# Fitting a helical minibinder to the loops of a pentapeptide repeat protein

Exposed aromatic rings and charged side chains make different demands on a binder: the rings offer surface to cover, while the charges need water or a polar partner. The loops of this target, a pentapeptide repeat-containing protein from unclassified Cyanobacteriota, presented both side by side to a 72-residue minibinder.

Target sequence: MDIKSTDGAVLRTIEADSLVEADFYKMDLAGADFSGQDLARTRFYGCNLRGASFEGANCYKCDFQVADLTGANLRNSNLTWCNLLSTNFYDADLTGANLEWAHVKGTRYSKATKFPKGFKPGDLETRLLSQNQEPPETLEPAPPEEEKPKAAAAATKASDD

Starting binder: SEEEEFVYLMEKNKKNKEIGYQVHDLVVEYMDFDDFEELSDYVEAGDYREVYKLIKKVNPELVKEVIEILSQ

Predicted starting complex, target first:
Amino acid sequence: MDIKSTDGAVLRTIEADSLVEADFYKMDLAGADFSGQDLARTRFYGCNLRGASFEGANCYKCDFQVADLTGANLRNSNLTWCNLLSTNFYDADLTGANLEWAHVKGTRYSKATKFPKGFKPGDLETRLLSQNQEPPETLEPAPPEEEKPKAAAAATKASDD
Amino acid sequence: SEEEEFVYLMEKNKKNKEIGYQVHDLVVEYMDFDDFEELSDYVEAGDYREVYKLIKKVNPELVKEVIEILSQ
């Protein structure tokens, strides 16, 4: 299958019918269009994903450690249980994304970065250029869209708002 | 036993996301990617005995801190 840029150019061709559990370790995928794709458990460790689109993508349990997602479109994506350690979200749009149980320590973000409603950035050690950045919106725990994971239960208990 | 107490408290608190995020943020600091993936699988399966064993393997002192958080 072809991996295309958001303008339709073929960036790469892979011999696979699915991107589930794909491995893109440290690849240059700037502008790649992954919109609507099932990317569950895919490794994006250290990738250049500047300007890429993950709109509506299933990124369940993806590894985005140290990836550069500057300006990326992550609207309405499933990022549950993602490893986002030291991920760069400068100017990224995560509106409507599901970030439940993601590992978010060390993520970088800008004033232009859009977070989903109810997202609570729990990592006070997030590496912004000045630790004086305004805190992102507080994440209110919403029920998971699936049956409640148990740790959501190991790590969380849903509060009955 | 410590294990049984842990499992009971996890079940009791499974709907409290505030406490859950406190536990989550604490334990993931000690986990590499493979540990984090295992944690996610055990948590979603509700297999709190395996969660206990994983946390104990990673850092035995964490279990006590988790129990304290869950007991608030």

In the starting model, the binder's second helix laid Tyr21, His24 and Val28 against target Trp81, Trp101 and His103, with salt bridges to either side. Its third helix also covered Trp81 and offered Glu37, Asp41 and Glu44 to target Arg41 and Lys61.

All structures and effects here were computed, by comparing predicted interfaces, and none was measured. Each design made substitutions in the current lead, initially the starting binder, and was judged against it.

## Design 1: His24Gln and Phe33Asn

His24Gln with Phe33Asn weakened predicted binding. Binder His24 had touched target Trp81, Trp101 and Ala155 and hydrogen-bonded to the Trp101 backbone, while binder Phe33 rested on target Asp63. Losing two rings may have cost packing, but the variant could not be placed reliably, and it was dropped.

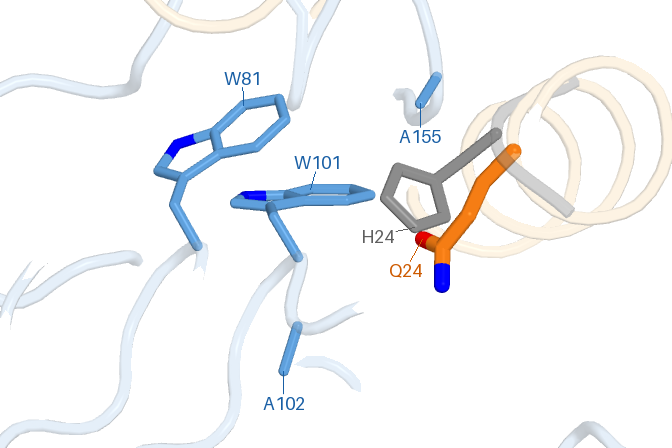
His24Gln overlaid on the earlier pose near target Trp81, Trp101, Ala102 and Ala155, with the old side chain gray, the new one orange and target residues blue. The close-ups each come from a single predicted structure, whose polar contacts are dashed; the text follows the consensus of the predictions, so the two can differ.

## Design 2: His24Gln

His24Gln alone presumably left the binder on par with the current lead, which stayed. In a different pose, the glutamine lost histidine's packing but kept the hydrogen bond to the target's Trp101 backbone. That bond may have mattered more than the ring, and the previous loss evidently involved Phe33Asn.

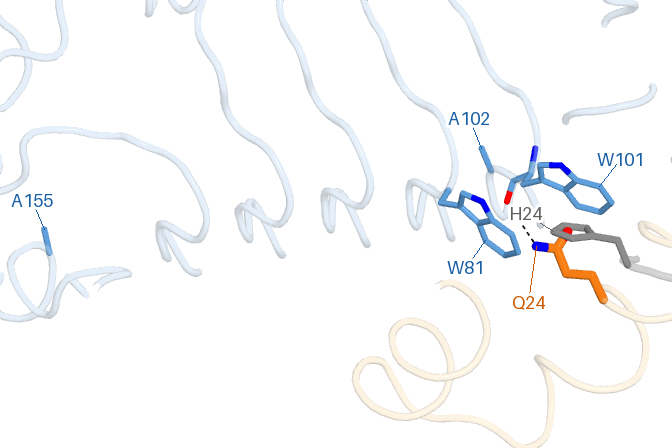
His24Gln beside target Trp81, Trp101, Ala102 and Ala155.

## Design 3: Glu44Lys

Glu44Lys was expected to weaken binding greatly. The binder's glutamate had packed against and hydrogen-bonded to target Tyr60 and Trp81, and formed a salt bridge with target Lys61. Lysine cannot accept those bonds and would probably repel Lys61. No dependable pose emerged, and Glu44 stayed.

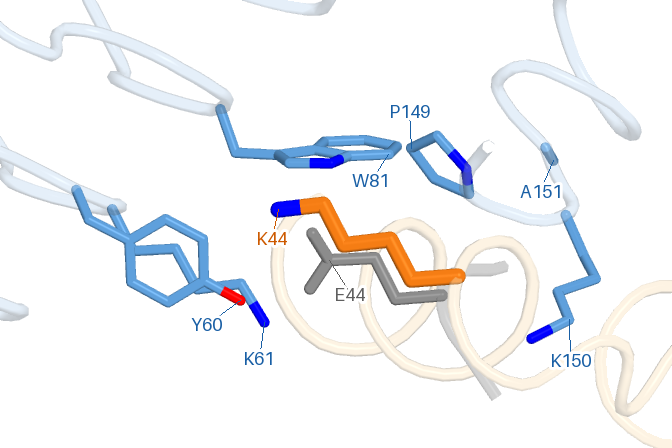
Glu44Lys overlaid on the earlier pose near target Tyr60, Lys61 and Trp81.

## Design 4: His24Gln and Asp32Asn

With His24Gln and Asp32Asn, modelled binding was about equal to that of the current lead, so neither was kept. The pose shifted, and binder Gln24 again held only the bond to the target's Trp101 backbone. Binder position 32, in a loop, made no lasting contact whether charged or neutral.

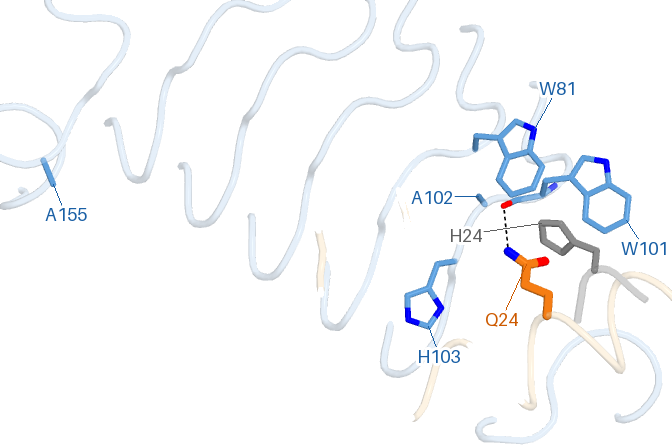
His24Gln among target Trp81, Trp101, Ala102, His103 and Ala155.

## Design 5: Val23Trp

Val23Trp impaired predicted binding and was discarded. The valine, in the binder's second helix, had no consistent target contact, and the variant's placement was uncertain. A bulky indole might have disturbed the binder's own packing, but the contacts offered no explanation.

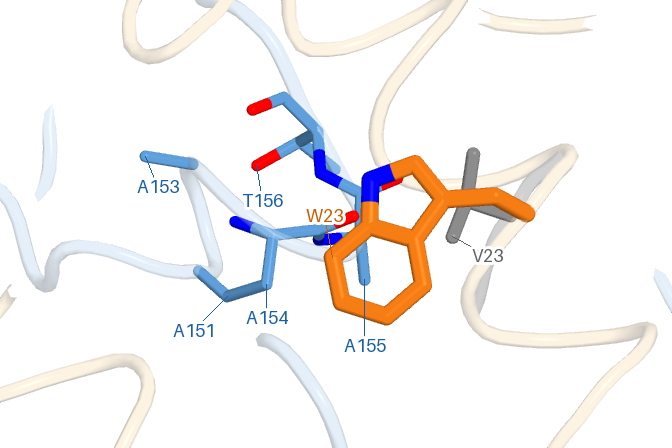
Val23Trp overlaid on the earlier pose near target Ala151, Ala153, Ala154, Ala155 and Thr156.

## Design 6: Phe33Asn and Val43Met

Phe33Asn with Val43Met greatly strengthened predicted binding and became the current lead. The binder adopted a different pose, in which its Asn33 still lay against target Asp63 and added a hydrogen bond to target Asn83. Binder Met43, longer and more flexible than valine, continued to cover target Trp81. Both suited their surroundings, but neither could be credited alone, especially as Asn33 had fared poorly alongside Gln24.

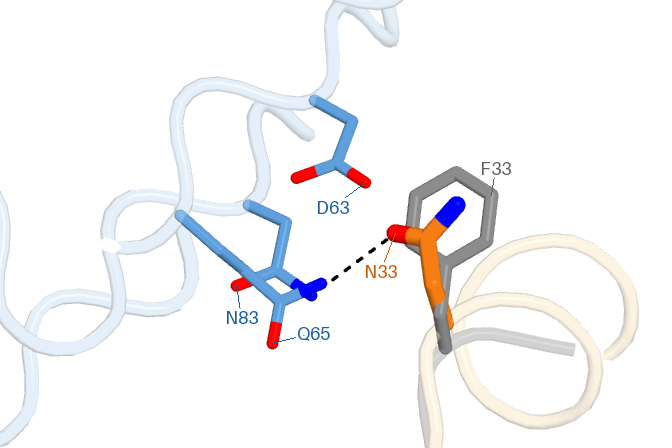
Phe33Asn beside target Asp63, Gln65 and Asn83.

## Design 7: Val28Ala

Val28Ala presumably made the binder far inferior to the current lead and was rejected. Alanine still touched target His103, but other contacts went: binder Tyr21's bond to the target's Trp101 backbone, His24's packing against target Trp81, and Ser40's bond to target Lys61. Binder Tyr21 gained contact with target Arg127. Valine's branches may have helped seat the whole second helix.

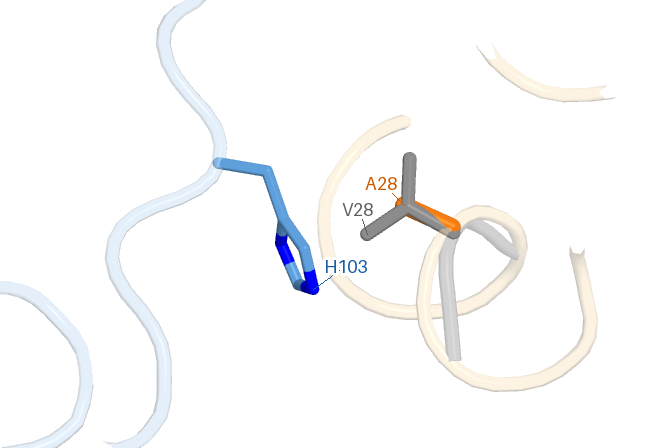
Val28Ala at target His103, with the old binder overlaid on the new pose.

## Design 8: Glu3Ile and Asp41Glu

Glu3Ile with Asp41Glu was expected to weaken binding sharply, and the lead stood. Binder position 3 stayed out of the interface. Binder Asp41 had bridged both Arg41 and Lys61 of the target, whereas glutamate paired only with the arginine. The pose shifted, and binder Tyr21 lost its bond to the target's Trp101 backbone. The extra methylene may have misplaced the charge, though it was not tested separately.

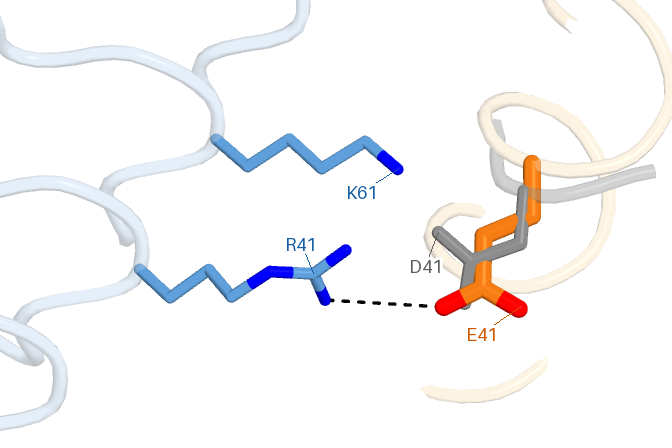
Asp41Glu facing target Arg41 and Lys61.

## Design 9: His24Gln

With His24Gln added to the Asn33 and Met43 background, modelled binding was better, and this became the current lead. The glutamine gave up target Trp81 but kept both the packing and the backbone bond at target Trp101. As the pose shifted, binder Phe36 left target Cys82. These losses did not explain the gain, but a substitution that had been neutral evidently depended on its context.

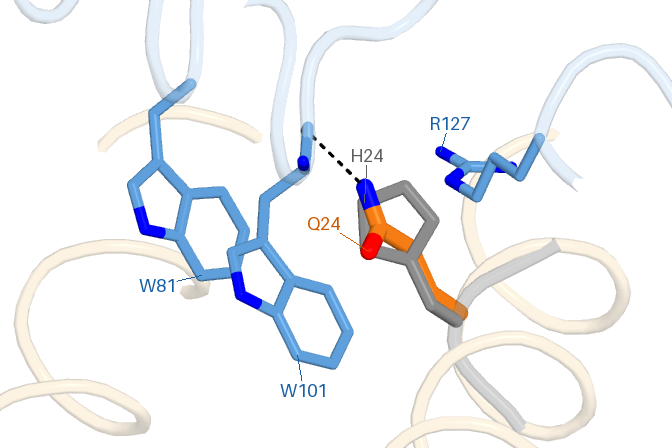
His24Gln near target Trp81, Trp101 and Arg127, with the old binder overlaid on the new pose.

## Design 10: Glu18Asp and Asn33Ser

Glu18Asp with Asn33Ser lowered predicted affinity and was set aside. Binder position 18 went from no regular contact to grazing target Lys120. Binder Ser33 only brushed target Asp63, Gln65 and Asn83, losing asparagine's packing and hydrogen bond. Serine was plausibly too short, although Asp18 may have contributed.

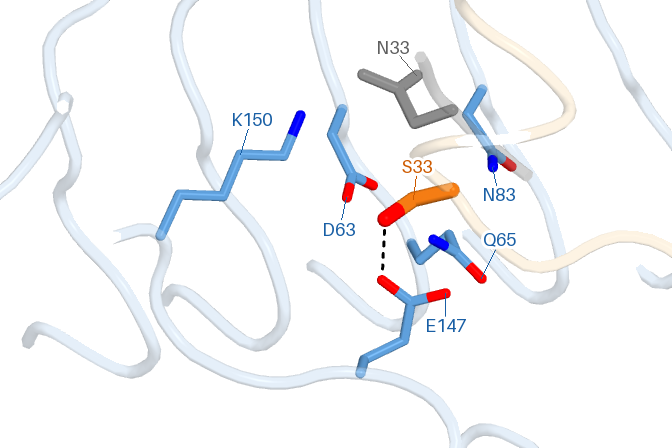
Asn33Ser near target Asp63, Gln65 and Asn83.

## Design 11: Glu3Lys, Glu29Val and Ser40Ala

Glu3Lys, Glu29Val and Ser40Ala together weakened predicted binding and were not kept. Binder position 3 remained clear of the target, and position 29 only skimmed target Lys105 before and after. Binder Ala40 still packed against target Lys61 and Trp81 but had no hydroxyl to bond with the lysine. That was the clearest loss, though not an isolated one.

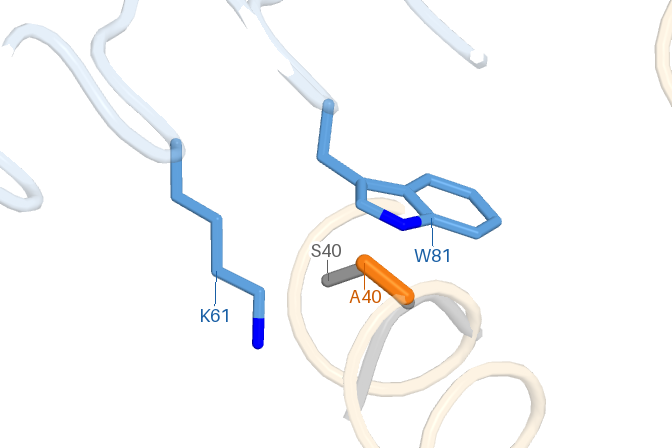
Ser40Ala against target Lys61 and Trp81.

## Design 12: Glu37Asp

Glu37Asp presumably left the binder far behind the current lead, so the glutamate stayed. The salt bridge to target Arg41 survived, which left the contacts a poor guide to so large a loss. The pose did shift, perhaps because the shorter acid could reach the arginine only by displacing the binder.

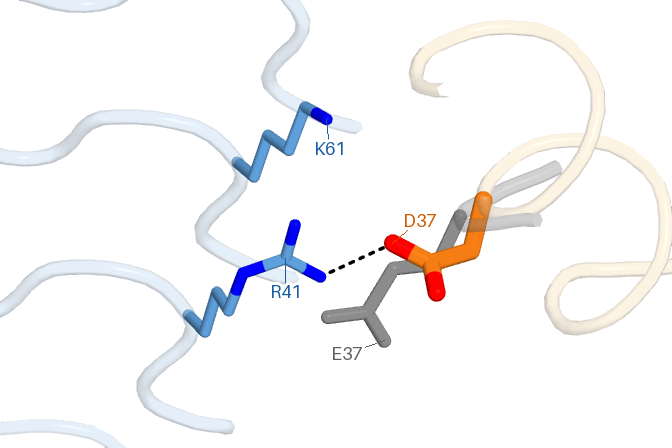
Glu37Asp beside target Arg41 and Lys61.

## Design 13: Asp32Met, Ser40Val and Val58Trp

Asp32Met, Ser40Val and Val58Trp were together expected to weaken binding severely and were dropped. Of these binder positions, only Ser40 had consistently touched the target, bonding to Lys61 and packing against it and Trp81. Valine removed that hydroxyl and added bulk, but with three changes and no trustworthy pose, the cause remained open.

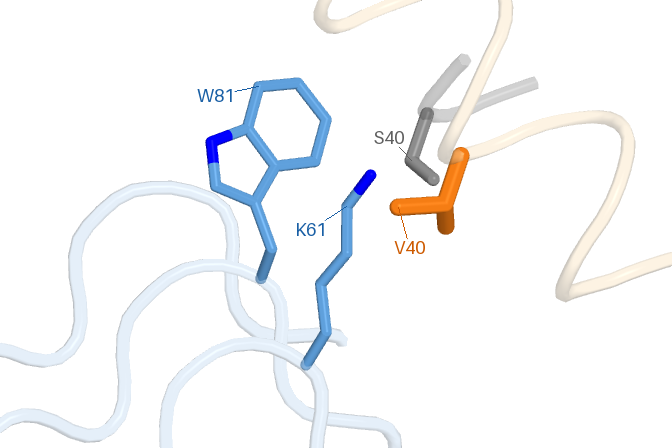
Ser40Val beside target Lys61 and Trp81.

## Design 14: Tyr21Thr and Glu29Ser

With Tyr21Thr and Glu29Ser, modelled binding was far worse, and the lead was unchanged. Binder Tyr21 had lain against target Trp101 and Arg127, while binder Glu29 scarcely reached target Lys105. Losing the broad aromatic face seemed the likelier cause, though the substitutions came together and the pose was unresolved.

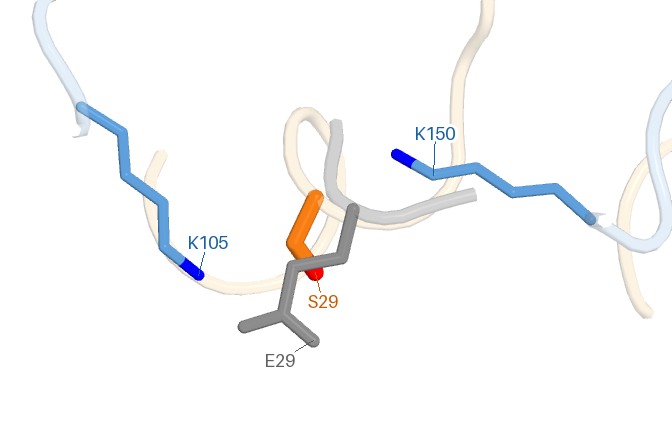
Glu29Ser overlaid on the earlier pose near target Lys105 and Lys150.

## Design 15: Phe36Met

Phe36Met badly impaired predicted binding and was rejected. The phenyl ring, on the binder's third helix, had nestled among target Trp81, Asn83 and His103. Methionine is also hydrophobic, but the variant found no reliable pose, suggesting that this spot favored a flat, rigid shape.

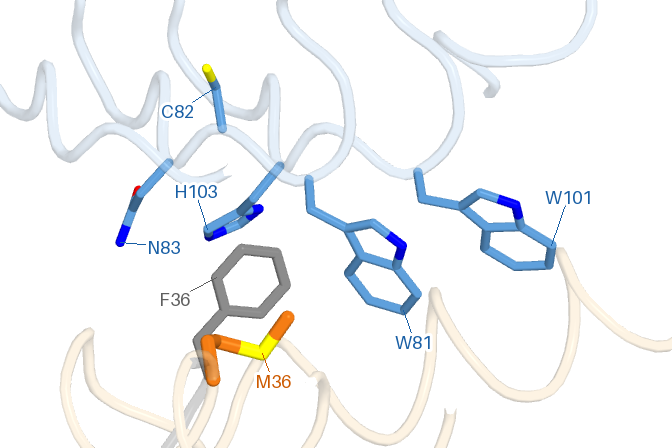
Phe36Met overlaid on the earlier pose among target Trp81, Cys82, Asn83, Trp101 and His103.

## Design 16: Asp34Ile and Phe36Tyr

Asp34Ile with Phe36Tyr greatly weakened predicted binding, and neither was retained. Binder Asp34 had no stable target contact. Tyrosine preserved the ring at position 36, but its hydroxyl may not have fitted among target Trp81, Asn83 and His103. The variant's position was uncertain, and Ile34 could equally have been responsible.

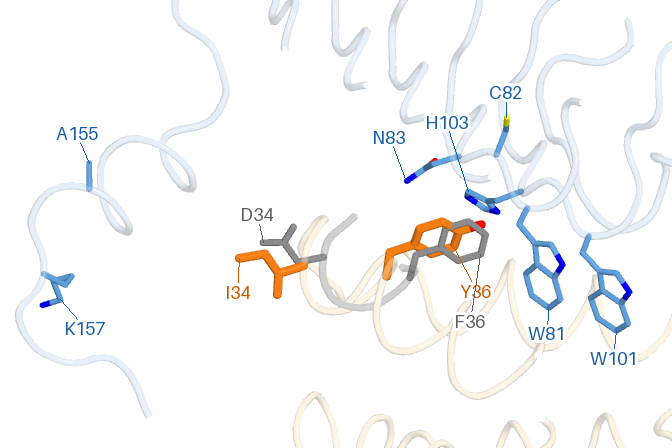
Phe36Tyr and Asp34Ile near target Trp81, Cys82, Asn83, Trp101 and His103.

## Design 17: Asp32Asn, Leu39Tyr and Glu68Lys

Asp32Asn, Leu39Tyr and Glu68Lys presumably made the binder superior to the current lead, which it replaced. Binder positions 32 and 68 stayed outside the interface, while Tyr39 packed against target Trp81, which leucine had not steadily reached. In the shifted pose, binder Lys17 gained packing against target Trp101 and binder Gln24 lost it. Extra aromatic cover was a plausible benefit, but Tyr39 was never tested alone.

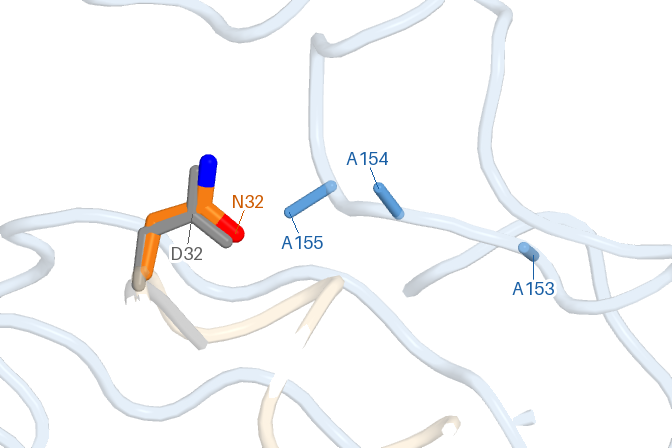
Asp32Asn near target Ala153, Ala154 and Ala155.

## Design 18: Val28Ala and Glu29Val

Val28Ala with Glu29Val was expected to weaken binding and was not adopted. Binder Ala28 still touched target His103. Binder Glu29 had packed against and formed a salt bridge with target Lys105 in this lead, whereas valine hardly reached it. New contacts, from binder Gln24 to target Trp101 and binder Asp25 to target Arg127, apparently did not compensate. Either substitution could have contributed.

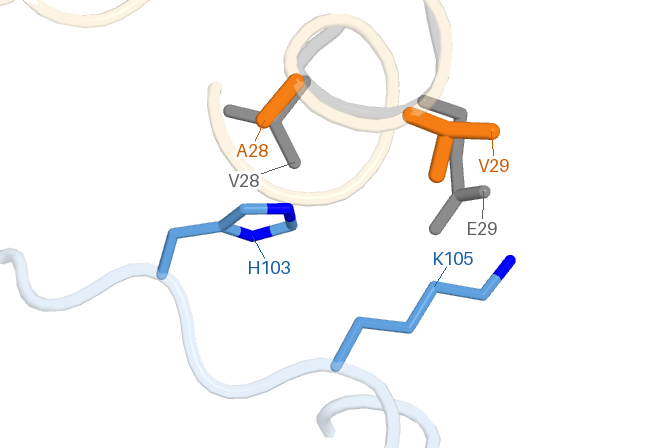
Val28Ala and Glu29Val beside target His103 and Lys105.

## The final design

Design 17 was the best overall, with a confidently modelled interface and far better predicted binding than the start. It carried His24Gln, Asp32Asn, Phe33Asn, Leu39Tyr, Val43Met and Glu68Lys.

Final binder: SEEEEFVYLMEKNKKNKEIGYQVQDLVVEYMNNDDFEEYSDYMEAGDYREVYKLIKKVNPELVKEVIKILSQ

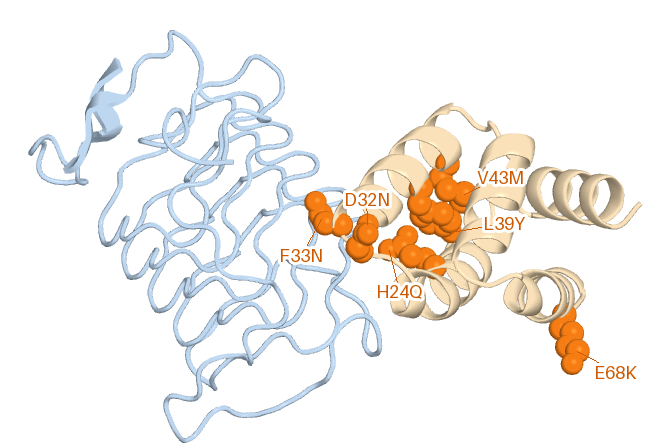
The final complex, with the target pale blue, the binder pale orange and the side chains that differ from the start as orange spheres.

## What this target wants from a binder

The predictions favored close cover of the target's exposed rings. Binder Phe36, Tyr39 and Met43 surrounded target Trp81, binder Val28 and Phe36 met target His103, and binder Tyr21 lay against target Trp101. Shape appeared to matter as well as hydrophobicity, since methionine at 36 and alanine at 28 each fared much worse alone.

Around these, the models favored polar groups with the right reach. Binder Tyr21 and Gln24 bonded to the target's Trp101 backbone, binder Asn33 to target Asn83, and the small binder Ser40 to target Lys61. Binder Glu37, Asp41 and Glu44 answered target Arg41 and Lys61, while binder Glu29 paired with target Lys105 and binder Lys17 with target Glu100.

The predictions argued most clearly against reversing the charge at binder position 44, shortening the acid at 37, altering Phe36, trimming Val28 or putting tryptophan at 23. Lengthening Asp41, shrinking Tyr21 or Asn33, and removing the Ser40 hydroxyl also looked unfavorable, though only in combination with other substitutions.